# Shaping a minibinder against Hfq

The surface that this binder covered on Hfq, an RNA chaperone from Pseudomonadota, ran from a helix near the start of the chain, across neighboring beta strands, and out onto a proline-containing loop. It offered a mixture of hydrophobic side chains, charges and exposed backbone.

Here is the target: MADSMQETFLNDLAKSQAPVFCFLVNGIKLEGFIIAYDQFSVMLASNRDAASSQLIMKSAISTIVPKGAGPVAPKTH

And here is the starting design, a helical minibinder of 85 residues: SEEEEEEAVLRWFLMVMWNVINFLKASGNNKDAEEVAKAAKEGDIKKARELAEKILDKVEKTANDSQKEEIDALREMLKELEEAQ

A model of the two together, with the target as the first chain:
Amino acid sequence: MADSMQETFLNDLAKSQAPVFCFLVNGIKLEGFIIAYDQFSVMLASNRDAASSQLIMKSAISTIVPKGAGPVAPKTH
Amino acid sequence: SEEEEEEAVLRWFLMVMWNVINFLKASGNNKDAEEVAKAAKEGDIKKARELAEKILDKVEKTANDSQKEEIDALREMLKELEEAQ
């Protein structure tokens, strides 16, 4: 259940290139774009060009919150 | 299309629920995480959203500053889900 839900979620964020906040369990808040992920990790880039990126173990992530409007905001993307 | 908008709401719902569930797991609230996951699996968006809001209110009472910021972000996503229904 949670794995398939997570895969859908991560795939959507990577495909849409939506900017996100990534909250870590240790209290660190990161901002960036999801450019890749696998079974154990997520690759977060500081910009869409992936010039500066970091690999984050999924076990260290608490939440990934997209920046911007919800699904029915007046401005559609 | 109307079908694409409805699918977008469902995808937002799943994203919000994943974040709530994972936050609850990461903060040591595994029983609450299981309860929210069960509601989300049933597909009743209103029931799952209301349950998540109730649980987040409870958890906030013992949350640290970082967790409170996460809860605020989750509440915003839940509010947008409610407005999209």

Every structure and outcome here was computed, and none was confirmed by experiment.

At the outset, the binder's first helix lay against the target's helix and the stretch from I61 onward. Its fourth helix lay across the strands and reached the loop. Each step changed the best design so far.

## 1. Positions 69 and 70

We begin with E to R at position 69 and E to L at position 70. It would seem that these changes left predicted affinity far lower.

Both sat in the fourth helix. Binder E69 had formed a salt bridge with target K29, and binder E70 had hydrogen-bonded to target S62 and T63. Afterward, the binder could not be placed reliably. Arginine may have repelled the lysine, and leucine's side chain could not hydrogen-bond. The starting design stayed.

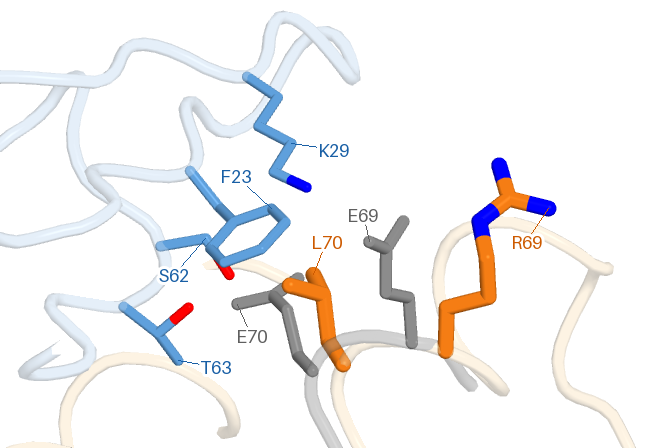
E to R at position 69 and E to L at position 70, with old side chains in gray, new ones in orange, and target F23, K29, S62 and T63 in blue. Each close-up shows one of several predicted models, with close polar atoms joined by dashes; the discussion ignores those that don't recur across predictions.

## 2. Positions 37 and 80

Next came A to L at position 37 and E to K at position 80. Predicted binding after these changes: improved, tentatively.

In the binder's second helix, L37 now grazed target M1. In the fourth, K80 hydrogen-bonded to the backbone of target A69, whereas the glutamate had bonded to G70. Binder W12 and A84 also gained contact with target P74. Lysine may have suited the loop's carbonyl oxygens, though neither change was tested alone. Both were kept.

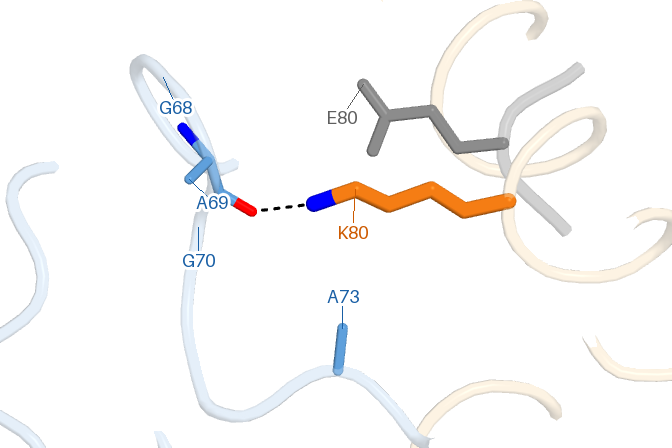
E to K at position 80, beside target G68, A69, G70 and A73.

## 3. Positions 37 and 70

Under L to I at position 37 and E to T at position 70, modelled binding was far worse.

No dependable arrangement emerged. Binder L37 had only brushed the target, so suspicion falls more on position 70, where threonine was perhaps too short to reach the hydroxyls of target S62 and T63. Both changes were dropped.

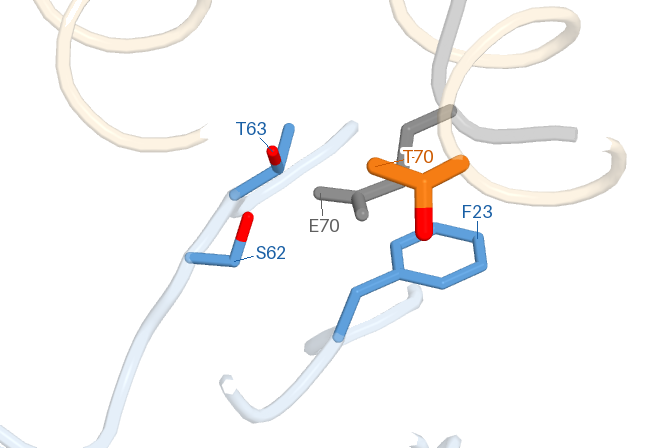
E to T at position 70, beside target F23, S62 and T63.

## 4. Positions 19, 69 and 70

This step combined N to L at position 19, E to Q at position 69 and E to I at position 70. It would seem that they left computed affinity much lower.

Binder N19, in the first helix, had hydrogen-bonded to the backbone of target I64, which leucine's side chain could not do. The other changes removed both glutamates facing the strands. Any of these losses might explain why the binder's placement became uncertain, and nothing was retained.

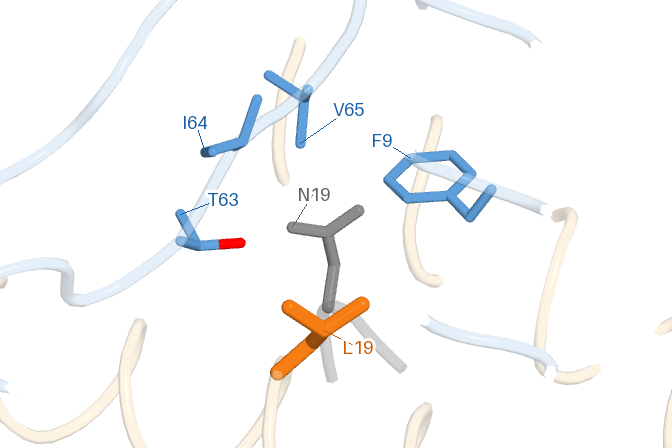
N to L at position 19, near target F9, T63, I64 and V65.

## 5. Positions 22 and 23

Then came N to D at position 22 and F to D at position 23. Expected binding afterward: sharply reduced, tentatively.

Binder N22 had hydrogen-bonded to the backbone of target I61 and S62, while binder F23 had rested on target T63. Aspartate lacks asparagine's donor group, and burying neighboring negative charges was probably costly. No convincing complex formed, and the pair was discarded.

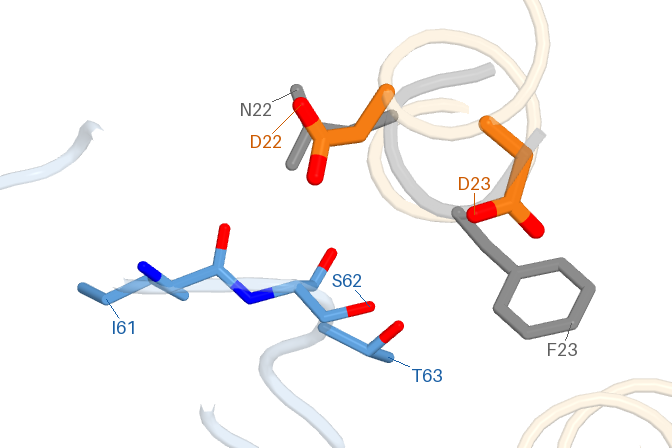
N to D at position 22 and F to D at position 23, near target I61, S62 and T63.

## 6. Positions 17 and 18

With M to V at position 17 and W to M at position 18, predicted binding was far worse.

Binder W18 had lain against M5, Q6 and F9 of the target's helix. Methionine missed F9, and binder V17 lost a faint touch on target M5. Binder N22 also lost its backbone bonds while binder S66 gained one to target G27, suggesting that the binder had shifted. Neither change survived.

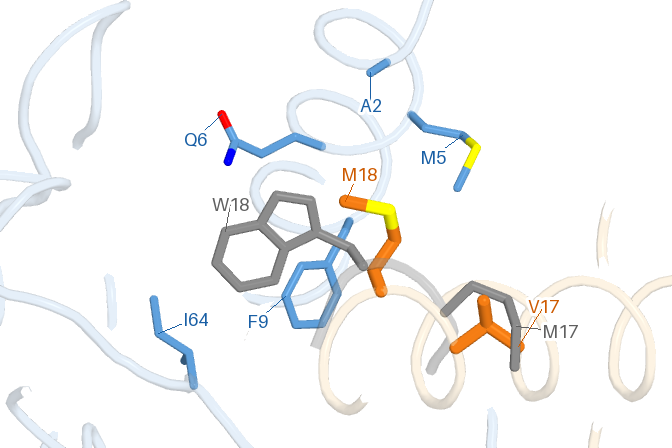
M to V at position 17 and W to M at position 18, with target M5, Q6, F9 and I64.

## 7. Positions 15 and 73

Now consider M to G at position 15 and A to Y at position 73. It would seem that these left predicted affinity higher.

Alanine in the fourth helix had reached only target V65, but tyrosine also met target F21 and F23. Glycine gave up methionine's packing against target F9 and P66, although binder M77 gained contact with F9. The new aromatic contacts plausibly outweighed the loss, but the changes came together and were carried forward together.

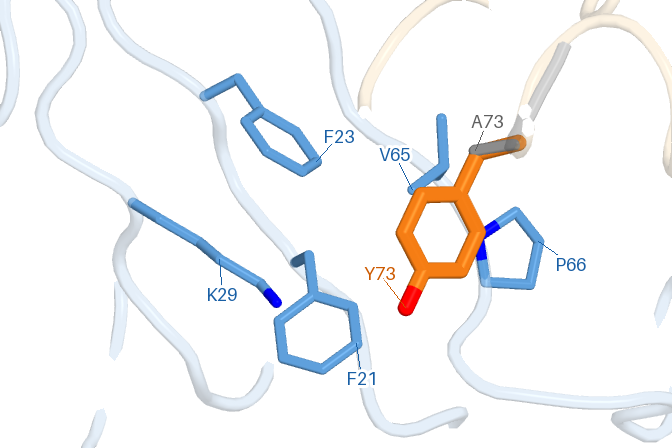
A to Y at position 73, with target F21, F23, K29, V65 and P66.

## 8. Positions 5, 14 and 26

This step made E to R at position 5, L to I at position 14 and A to V at position 26. Modelled binding afterward: improved, tentatively.

All lay in the first helix. Binder I14 kept target M5 and added T8, while binder V26 kept target S62 and added V25. Binder R5 made no lasting contact. Elsewhere, binder W12 shifted along the loop to target G70 and P71. The branched side chains may have filled gaps at the interface's edges. All three changes stayed.

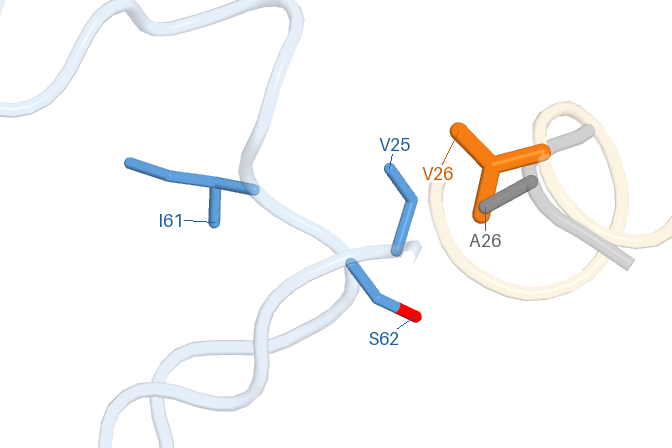
A to V at position 26, beside target V25, I61 and S62.

## 9. Positions 12 and 18

Under W to L at position 12 and W to F at position 18, computed binding was much worse.

Binder W12 had covered target P66, G70 and P71, and leucine held none of them. At position 18, phenylalanine retained target Q6 and F9 but lost M5 and I64. Tryptophan's broad ring probably spanned surfaces that smaller side chains could not. Both tryptophans remained in the best design so far.

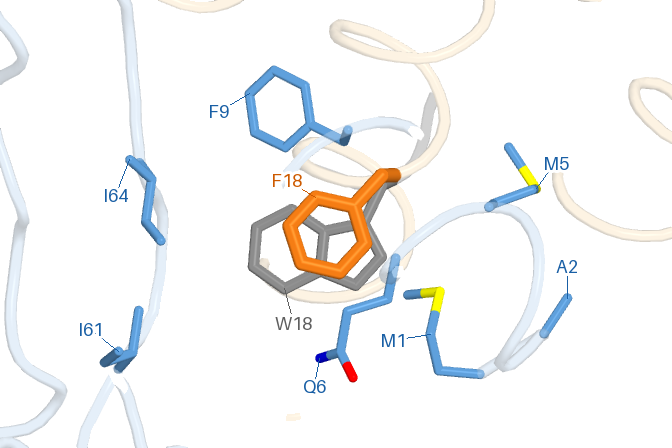
W to F at position 18, among target M5, Q6, F9 and I64.

## 10. Positions 18, 70 and 80

Next were W to M at position 18, E to T at position 70 and K to S at position 80. These seemed to leave predicted affinity far lower.

Smaller side chains now faced the target's helix, strands and loop, where binder K80 had by then been bonding to the backbone of target G68. The binder found no trustworthy position, so the individual effects could not be separated. The changes were set aside.

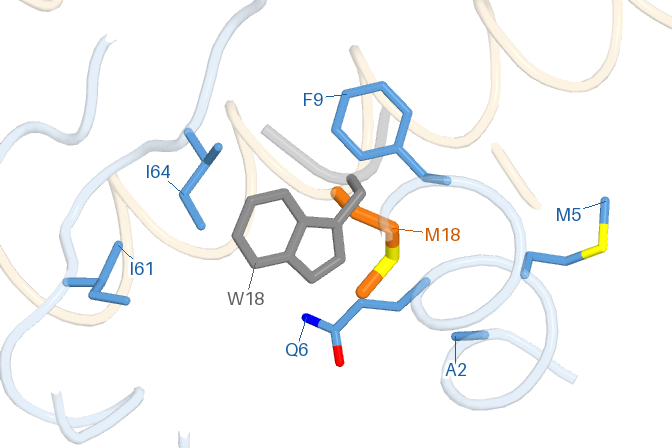
W to M at position 18, among target M5, Q6, F9 and I64.

## 11. Positions 14 and 22

Here the changes were I to D at position 14 and N to T at position 22. Computed binding afterward: greatly reduced, tentatively.

Aspartate lost target T8 and put a charge against the hydrophobic target M5. Threonine touched target S62 but made none of asparagine's backbone bonds, perhaps for lack of reach. Binder F23 and L74 also came away from target T63. Neither change was kept.

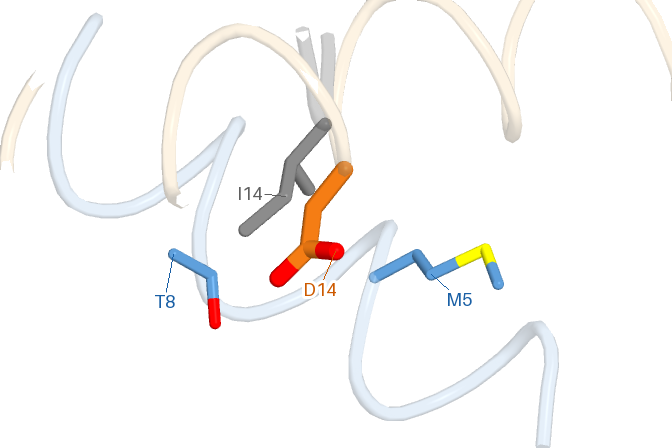
I to D at position 14, beside target M5 and T8.

## 12. Positions 11 and 21

Under R to K at position 11 and I to L at position 21, predicted binding was essentially unaffected.

Binder R11's salt bridge with target D12 became a glancing contact, while leucine met target M5 as isoleucine had. That salt bridge may therefore have contributed little. The best design so far stood.

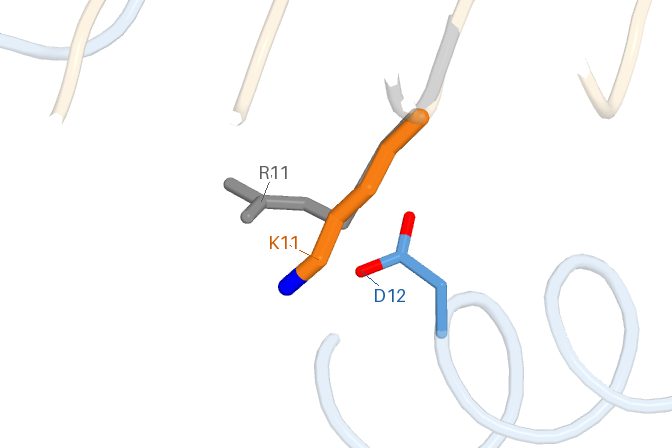
R to K at position 11, opposite target D12.

## 13. Positions 15 and 66

Then came G to A at position 15 and S to A at position 66. It would seem that they left modelled affinity about where it was.

The added methyl at position 15 settled against target F9. Position 66 had only skimmed target F23 and G27, and still skimmed G27. Binder K80 lost its bond to target G68, so small gains and losses may have cancelled. The pair was not adopted.

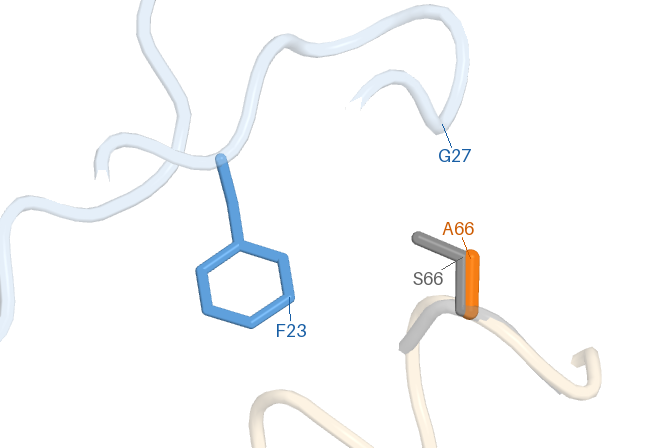
S to A at position 66, near target F23 and G27.

## 14. Positions 19 and 41

This step paired N to H at position 19 with K to W at position 41. Expected binding afterward: much reduced, tentatively.

The complex no longer had a reliable geometry. Histidine can hydrogen-bond, but its ring may not have fitted where asparagine met the backbone of target I64. Tryptophan, in the second helix, might also have crowded target M1, which lysine had contacted. Both were dropped.

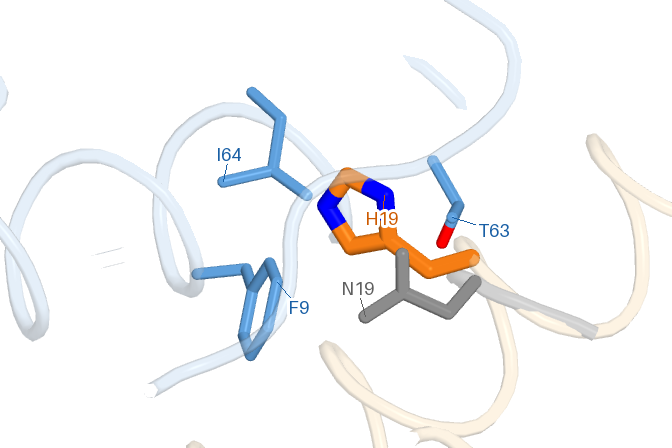
N to H at position 19, with target F9, T63 and I64.

## 15. Positions 21 and 80

With I to D at position 21 and K to F at position 80, modelled binding was worse.

Aspartate lost isoleucine's contact with target M5 and merely grazed A2. Phenylalanine lay along target G70, P71 and V72 but gave up the backbone bond to G68. Binder M17, L37 and A84 lost contacts too, so the extra loop packing apparently could not compensate. Neither change went forward.

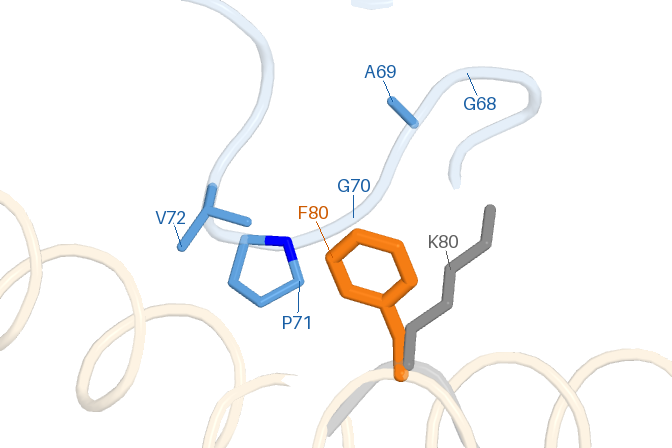
K to F at position 80, along the target loop from G68 to V72.

## 16. Positions 18 and 70

Here W to Y at position 18 accompanied E to V at position 70. It would seem that they left predicted affinity far lower.

Tyrosine gained a hydrogen bond to target Q6 but lost F9 and I64. Valine touched target F23 and T63 without glutamate's hydrogen bonds. The new bond was presumably poor payment for those losses, and the changes were discarded.

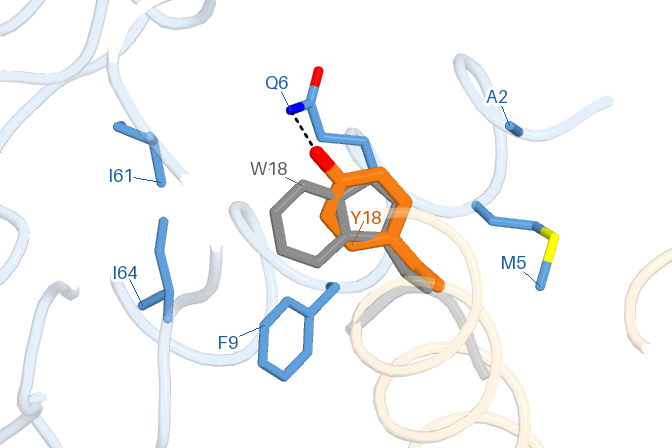
W to Y at position 18, among target M5, Q6, F9 and I64.

## What the predictions favored

The best design overall carried the changes from steps 2, 7 and 8. It was predicted to bind far better than the start, with a confidently modelled interface.

Here is its sequence: SEEEREEAVLRWFIGVMWNVINFLKVSGNNKDAEEVLKAAKEGDIKKARELAEKILDKVEKTANDSQKEEIDYLREMLKKLEEAQ

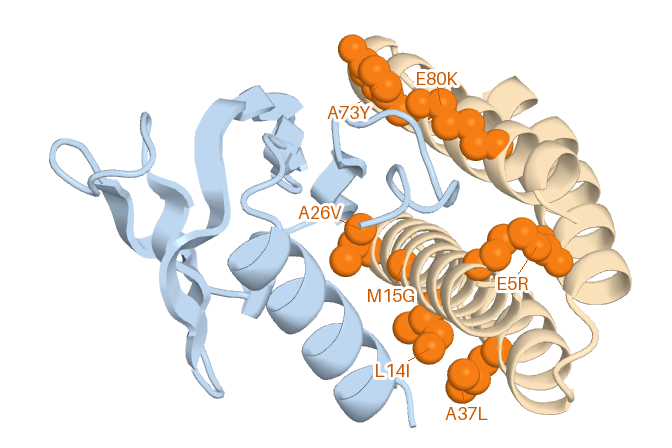
The whole final complex, with the target in pale blue, the binder in pale orange, and side chains that differ from the start as orange spheres.

So what did Hfq want? The predictions favored broad aromatic side chains on the binder: W18 against the target's helix and I64, W12 on its loop prolines, and Y73 over its F21, F23 and V65. Between them they favored well-placed polar groups, with binder N19 and N22 bonding to the target's backbone and binder E70 to target S62 and T63. Around that center, the preferred binder had hydrophobic residues at 14, 21 and 26, E69 opposite target K29, and K80 by the loop's backbone. Binder positions 11 and 66 tolerated mild changes, and 15 accepted glycine or alanine.

Because changes always came in groups, these assignments remain inferences. Still, the predictions argued against shrinking the binder's tryptophans, replacing its N19, N22 or E70, or putting aspartate where a hydrophobic side chain had met the target.